# A Two-Helix Minibinder on a Bacterial PAP2 Phosphatase

## The target and its site

The target is a bacterial phosphatase of the PAP2 family, whose members typically remove phosphate groups from lipids and related molecules.

Target sequence: MVDTRAAVEAFDDRVEGWVDRVRGRPGLDRLFYSLSAVGDHGMIWLGFGLARSLRTADPIRSSLRFAALLGAESLLVNGLVKSLFDRTRPVHEGVRPLHLRQPLTSSFPSGHASSAFMSAVLLAEGSDGAAAYYTLASLVATSRCYVRIHHASDVVAGAAIGLGLGHLARRFDAAGWRNTIRGPRQGEA

The site combines a helical surface, including Gly71, Ser74, Leu75, Asn78, Gly79, Leu80, Lys82 and Ser83, with loops containing Phe85, Asp86 and Arg101 to Thr105. It therefore offers greasy patches, exposed backbone and charges of both signs. The binder is a 64-residue minibinder that meets it with two helices.

Starting binder sequence: DLKKIILKFLDKMFEKQKKKLLKKIKKPKTPKEKKEMKKIVKEEIEMLKMDFKIYKIIVIIAFL

A model of the two together, with the target as the first chain:
């Protein structure tokens, strides 16, 4: 009977094996290295969040609240949770096909995954594009396995943290996105 | 006040992560590998320092 640690390692190895079948294809290399890059510091999510904030009654406040949520998420995951762990990142041998810095901080958990899924939960509320946001978050999160920066379990744990933070923030309308701009006039004179 | 408490806590977390990075200098056995690891760790600490500077700015702005 394998213990929990062995089960996690088997999962990570299985995902690594699946991803390794497609590594080296120039189109996929460009896709996943780009997704990894735009996920840095939550840049892509900040962009979507600011665009969404422009449609609220108080675009500046909503923008600052969302930026603060991304910063707080980064503080929690990268500043606090990573400090409690010291997991070794996957080994990448040879020259990467595209530029990527190899961090020395803990592999567990994935900050890209947590920011992606927190952002997807928030952006999905009241949006026709909910499936697109979750798909994009999944791709950004998967890119970290593809570029060999995180184990699959780091990504799953990060995604779970992000979903939890996203639903908590959504419960309290933390970004203020329910405060939409009203159209002029309809009964207001 | 709560702002000062949070800022002090951020300093403590930075020092904790910095300490963990500094321990990685001791892992290599040869002087050449140790010197290279020391350079890499120094760069990593500077990046960590910038990250925590940003966290502190966010906290300060939140209390304005």
């Amino acid at each position: 009977m394998v213990d929990t640690r062995a089960a996690v390692e088997a999962f990570d190895d299985r995902v690594e094996g699946w991803v390794d079948r497609v590594r080296g294809r120039p189109g996929l290399d460009r896709l996943f290295y780009s997704l990894s890059a735009v996920g840095d510091h939550g840049m892509i999510w900040l962009g979507f969040g600011l665009a969404r904030s422009l449609r609220t009654a108080d675009p500046i406040r909503s923008s600052l609240r969302f930026a603060a949520l991304l910063g707080a998420e980064s503080l929690l995951v990268n500043g606090l949770v990573k400090s409690l762990f010291d997991r070794t990142r996957p080994v990448h041998e040879g020259v990467r096909p595209l530029h990527l810095r190899q961090p020395l901080t803990s592999s567990f958990p994935s900050g890209h995954a947590s920011s992606a899924f927190m952002s997807a939960v928030l952006l999905a509320e009241g949006s026709d594009g909910a499936a697109a946001y979750y798909t994009l978050a999944s791709l950004v999160a998967t890119s970290r396995c593809y570029v060999r920066i995180h184990h699959a379990s780091d990504v799953v744990a990060g995604a779970a943290i992000g979903l939890g933070l996203g639903h908590l923030a959504r419960r309290f309308d933390a970004a203020g996105w329910r405060n939409t701009i009203r159209g002029p006039r309809q009964g207001e004179a | 006040d709560l702002k000062k408490i949070i800022l002090k806590f951020l300093d403590k977390m930075f020092e904790k992560q910095k300490k963990k990075l500094l321990k990685k200098i001791k892992k290599p056995k040869t002087p050449k590998e140790k010197k290279e690891m020391k350079k890499i760790v120094k760069e990593e600490i500077e990046m960590l320092k910038m990250d925590f500077k940003i966290y502190k700015i966010i906290v300060i702005i939140a209390f304005l």

Nothing here was measured in a laboratory: a model predicted the structures, and its confidence in each interface decided how each mutation was judged. Each mutant was compared with the parent sequence, meaning the best design so far.

## Methionine 13 to leucine

This mutation lay in binder helix 1. Given leucine here, the binder was predicted to bind the target no differently, so the parent sequence stayed. Met13 had rested against target Leu80; Leu13 touched both Gly79 and Leu80. One apolar side chain had replaced another of similar size, which probably explains the small effect.

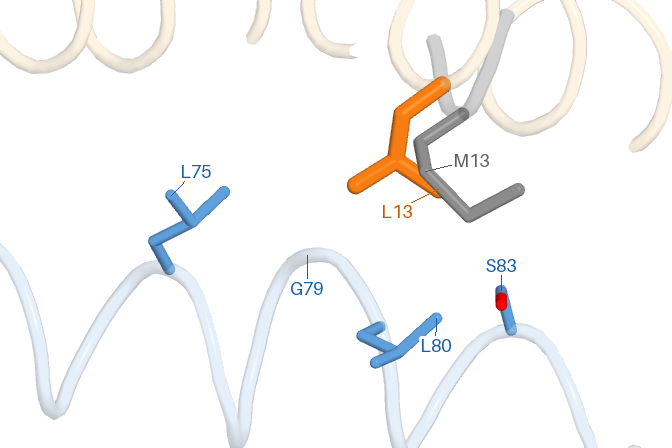
Methionine 13 to leucine, with the old side chain in gray, the new one in orange and target residues Leu75, Gly79, Leu80 and Ser83 in blue. Throughout, dashed lines are the polar contacts of just the one model drawn; only those that persist from model to model count as bonds in the text.

## Lysine 24 to phenylalanine

This position sat further along helix 1. Introduced into the binder, phenylalanine was a predicted improvement for binding, and the mutant became the parent sequence. Both Lys24 and Phe24 lay against target Leu104, but an apolar aromatic ring is likely a better partner for leucine than a charged amine.

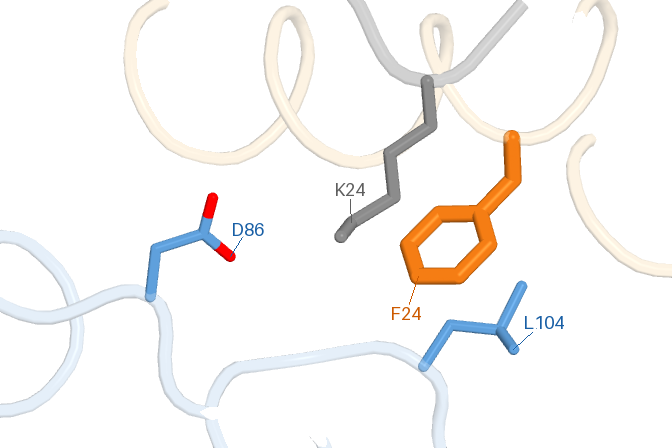
Lysine 24 to phenylalanine, beside target residues Asp86 and Leu104.

## Glutamine 17 to methionine with lysine 20 to valine

Both mutations fell in helix 1. The predicted interaction between the target and this mutant suffered severely, and the parent sequence was kept. Gln17 had hydrogen-bonded to the backbones of Asn78 and Gly79 and to Ser83, while Lys20 had bonded to the backbones of Ser83 and Phe85. The model could no longer place the mutant reliably. Neither new side chain can form such hydrogen bonds, a plausible cause, though the two losses cannot be separated.

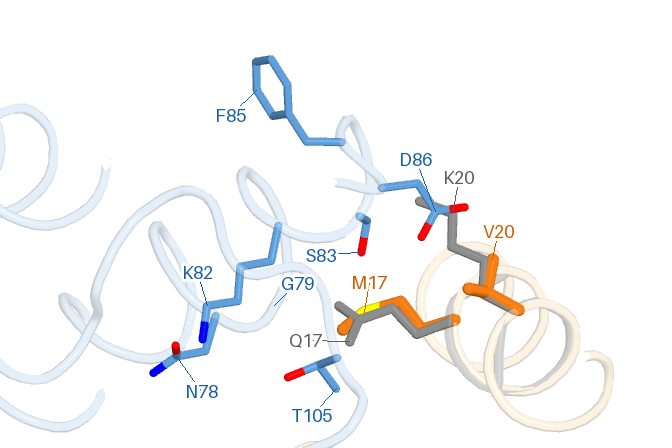
Glutamine 17 to methionine and lysine 20 to valine, laid onto the earlier design's pose near target residues Asn78, Gly79, Lys82, Ser83, Phe85 and Asp86.

## Glutamate 44 to tyrosine with phenylalanine 52 to glutamate

These positions were both in helix 2. For the binder in complex with the target, the pair was predicted to be strongly affinity-reducing, and it was not carried forward. Glu44 had formed a salt bridge with target Arg101, and Phe52 had rested on Gly79. No dependable pose remained. Tyrosine lacks the negative charge that paired with Arg101, which may have contributed, as may the new charge at position 52.

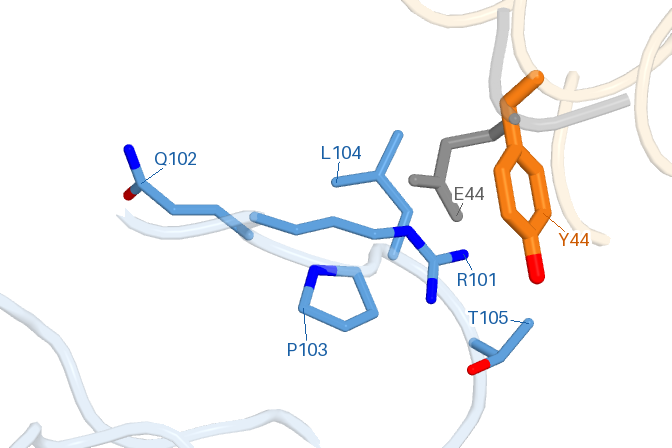
Glutamate 44 to tyrosine, laid onto the earlier design's pose near target residues Arg101, Gln102, Pro103 and Leu104.

## Lysine 20 to leucine with aspartate 51 to glutamate

Here one mutation was in helix 1 and the other in helix 2. With both in place, the binder was predicted to bind the target far worse, so the parent sequence stood. Lys20 had held the backbones of Ser83 and Phe85 and lain against Asp86; Asp51 had only grazed target His41. The mutant's placement became unreliable. Leucine's inability to hydrogen-bond through its side chain is a likely factor, but the pairing leaves the blame unassigned.

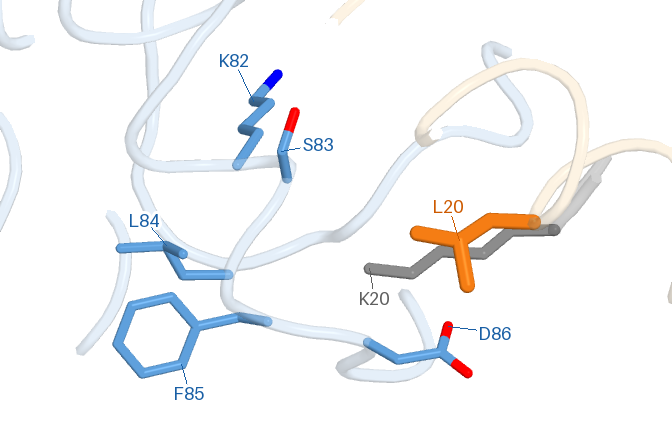
Lysine 20 to leucine, near target residues Lys82, Ser83, Phe85 and Asp86.

## Glutamate 44 to aspartate

This mutation returned to helix 2. Introduced into the binder, aspartate was a predicted neutral change, and the parent sequence was retained. Asp44 kept the salt bridge with Arg101, the hydrogen bond to the backbone of Leu104 and the contact with Leu104's side chain. Preserving the negative charge probably mattered more than shortening the side chain.

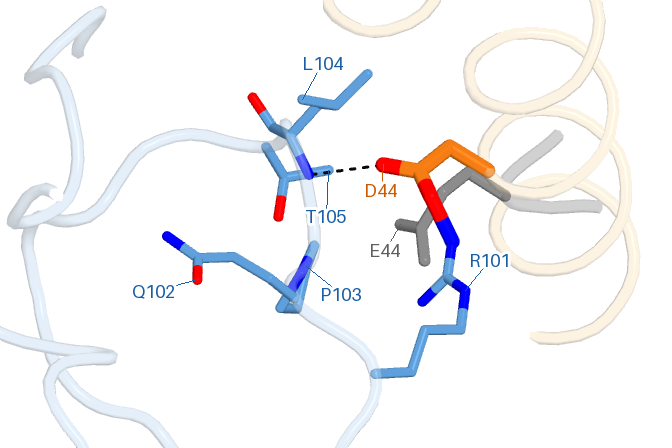
Glutamate 44 to aspartate, facing target residues Arg101, Gln102, Pro103 and Leu104.

## Methionine 13 to leucine with glutamine 17 to histidine

Both mutations were in helix 1. The predicted interaction between the target and this mutant benefited greatly, and it became the parent sequence. Leu13 touched Gly79 and Leu80. His17 kept the hydrogen bonds to the backbones of Asn78 and Gly79, lost the one to Ser83, and gained contact with Lys82. Several contacts elsewhere disappeared, so the contacts do not explain so large a gain, nor show how the two mutations shared it.

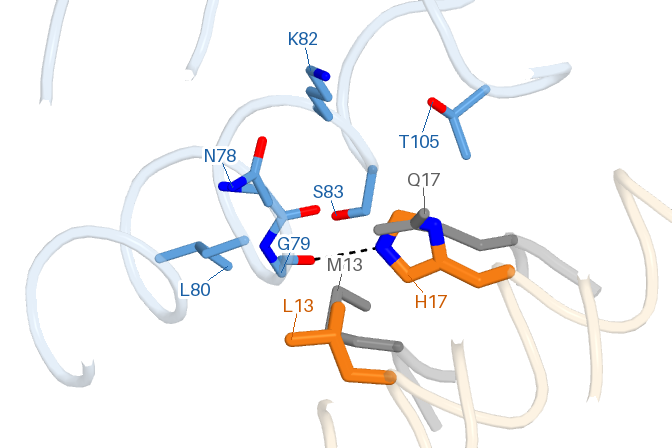
Methionine 13 to leucine and glutamine 17 to histidine, near target residues Asn78, Gly79, Leu80, Lys82 and Ser83.

## Isoleucine 58 to arginine

This position was near the end of helix 2. For the binder in complex with the target, arginine was predicted to be a strongly affinity-reducing change, and it was discarded. Ile58 had nestled against target Gly71; with Arg58, the model lost confidence in the pose. A long, charged side chain probably fits poorly where a compact, apolar one had sat.

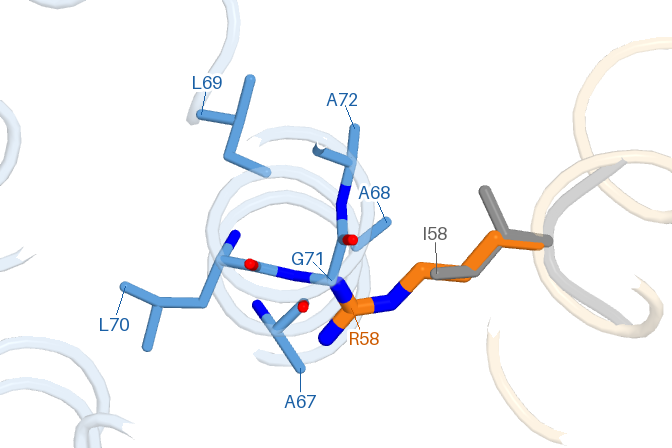
Isoleucine 58 to arginine, laid onto the earlier design's pose near target residues Ala68, Leu70, Gly71 and Ala72.

## Glutamate 44 to lysine with phenylalanine 52 to histidine

Both positions were in helix 2. Given this pair, the binder was predicted to bind the target far worse, and the parent sequence remained. Glu44 had been salt-bridged to Arg101, whereas Phe52 had made only marginal contact with Gly79. The mutant had no trustworthy pose. Lysine would set positive charge against positive Arg101, a likely penalty, although histidine 52 was not tested separately.

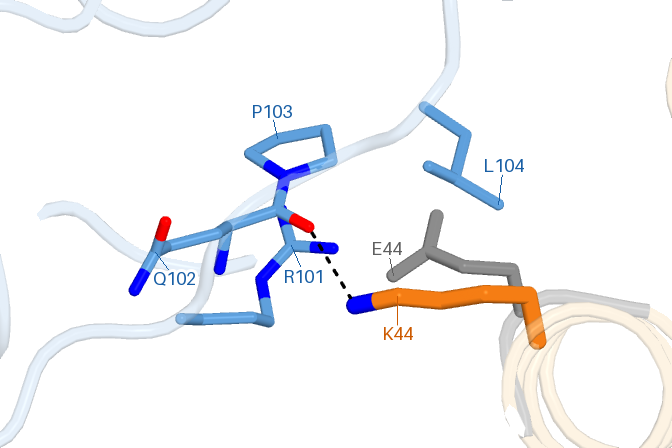
Glutamate 44 to lysine, facing target residues Arg101, Gln102, Pro103 and Leu104.

## Methionine 47 to tyrosine

This mutation, too, was in helix 2. Introduced into the binder, tyrosine was a predicted neutral change, so the parent sequence was unchanged. Met47 had touched Arg101. Tyr47 added contacts with target Asp40 and His41, and hydrogen bonds to Arg101 and the backbone of His41. Meanwhile, Phe9 lost Leu80 and Lys16 lost Ser83, losses that may have offset the gains.

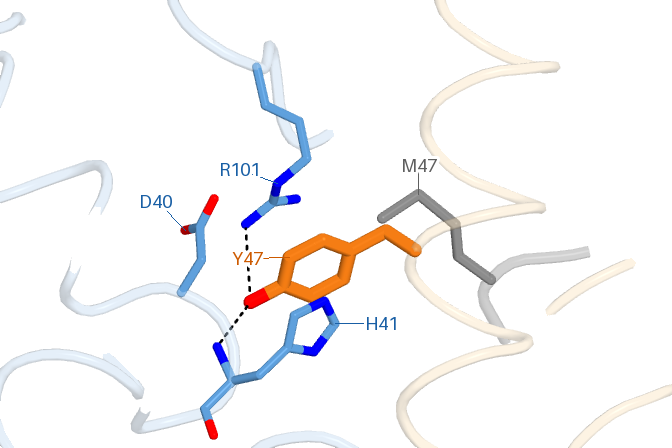
Methionine 47 to tyrosine, near target residues Asp40, His41 and Arg101.

## Lysine 12 to leucine

This mutation was in helix 1. The predicted interaction between the target and this mutant was essentially unaffected, and the parent sequence was kept. Neither Lys12 nor Leu12 made a lasting contact with the target, which likely accounts for the result.

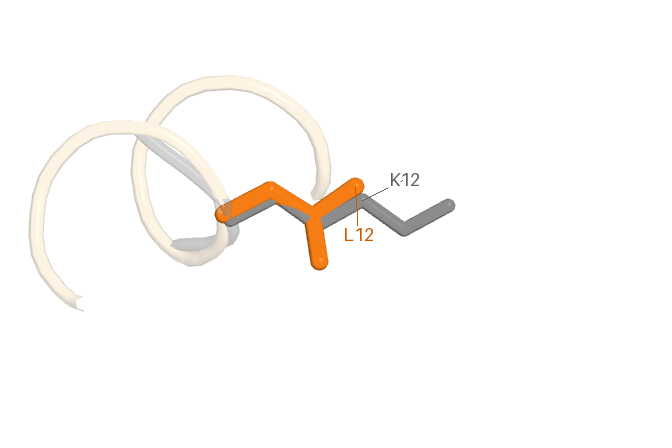
Lysine 12 to leucine, with no target residue close enough to be drawn.

## Aspartate 51 to glutamate with isoleucine 58 to alanine

Both mutations were in helix 2. For the binder in complex with the target, the pair was predicted to be strongly affinity-reducing, and it was dropped. Glu51 settled against His41, but Ala58 lost the contact that Ile58 had made with Gly71. Alanine is probably too small to fill isoleucine's place, though the share owed to Glu51 is unknown.

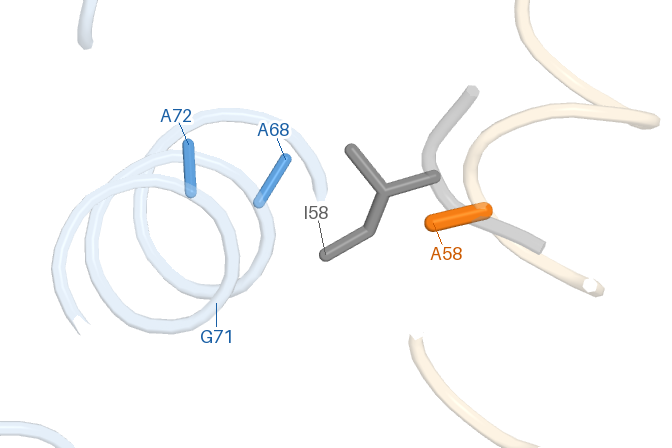
Isoleucine 58 to alanine, near target residues Ala68, Gly71 and Ala72.

## Histidine 17 to glutamine with lysine 20 to arginine

These helix 1 mutations restored the original residue at 17 and introduced a new one at 20. With both, the binder was predicted to bind the target better, and the mutant became the parent sequence. Gln17 kept the backbone bonds to Asn78 and Gly79 and regained the one to Ser83. Arg20 bonded to the backbones of Lys82, Ser83 and Phe85 and formed a salt bridge with Asp86. That added charge pairing may have helped, but the two effects were not isolated.

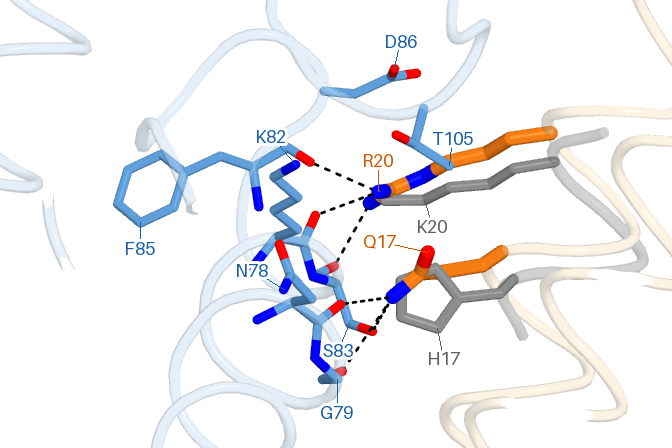
Histidine 17 to glutamine and lysine 20 to arginine, near target residues Asn78, Gly79, Lys82, Ser83, Phe85 and Asp86.

## Leucine 13 to valine with leucine 21 to asparagine

Both mutations were in helix 1. Introduced together, they were a severe predicted setback for binding, and the parent sequence stayed. Leu13 had touched Leu80 and Ser83, and Leu21 had covered Leu104. The model found no convincing pose for the mutant. Polar asparagine is likely a poor partner for Leu104, but the shorter valine may also have contributed.

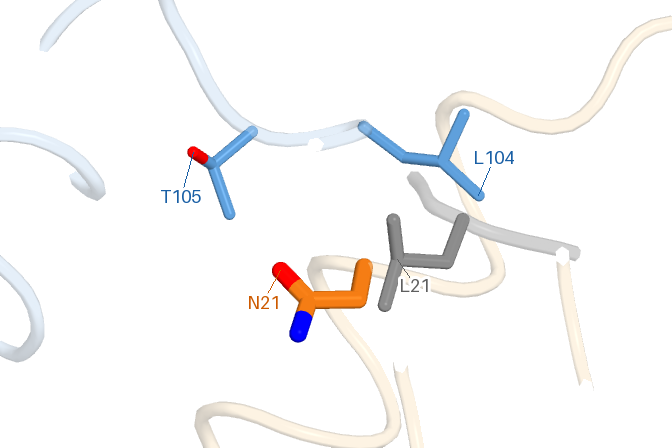
Leucine 21 to asparagine, near target residues Leu104 and Thr105.

## Leucine 21 to tyrosine with glutamate 44 to histidine

This mutant altered both helices. Its predicted interaction with the target suffered severely, and it was rejected. Leu21 had rested on Leu104, and Glu44 had bridged to Arg101; afterwards, the pose was no longer credible. Losing glutamate's negative charge opposite Arg101 is one likely cause, and the bulkier, more polar tyrosine another.

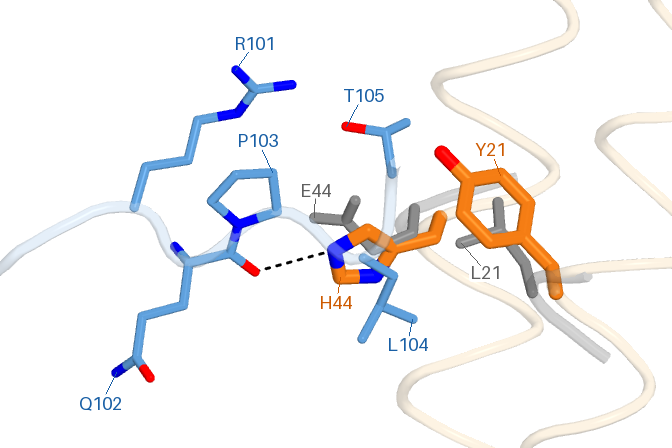
Glutamate 44 to histidine and leucine 21 to tyrosine, near target residues Arg101, Gln102, Pro103 and Leu104.

## The final design

The best design was therefore the mutant with Gln17 and Arg20. It differed from the starting binder by leucine 13, arginine 20 and phenylalanine 24, and was predicted to bind far better.

Final binder sequence: DLKKIILKFLDKLFEKQKKRLLKFIKKPKTPKEKKEMKKIVKEEIEMLKMDFKIYKIIVIIAFL

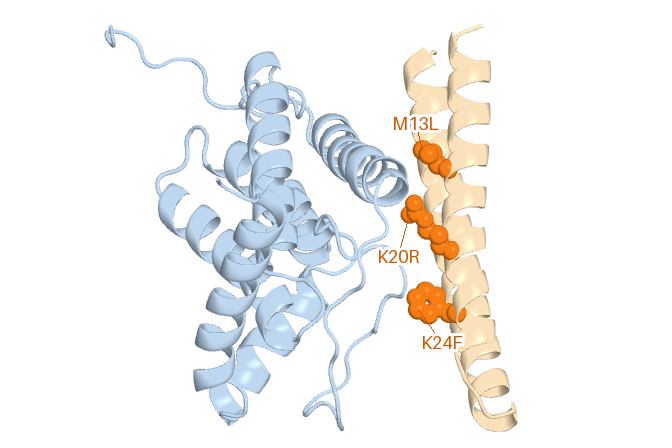
The whole final complex, with the target in pale blue, the binder in pale orange and the side chains that differ from the start as orange spheres.

## What this target wants from a binder

Along helix 1, the predictions favor leucine at 13 and 21, facing Leu80 and Leu104, and an aromatic phenylalanine at 24. Only the mutation at 24 showed a benefit by itself; leucine 13 alone was neutral. Position 17 favors a side chain that can hydrogen-bond to the exposed backbone of Asn78 and Gly79, as both glutamine and histidine did. Position 20 favors a positive charge near Asp86, with arginine the leading choice. Apolar replacements at 17 and 20 are best avoided, although they failed only in combinations.

Along helix 2, the predictions favor an acid at 44, opposite Arg101: aspartate matched glutamate, while tyrosine, lysine and histidine each failed alongside a second mutation. Position 58 favors isoleucine against Gly71; arginine failed there alone, and alanine failed in a pair. Keeping phenylalanine at 52 is the cautious choice, since its replacements were never tested singly. Positions 12 and 47 appear tolerant of the changes tried. Phe9, Leu10 and Tyr55 also touch the target in the model, but they were never varied, so their importance remains open.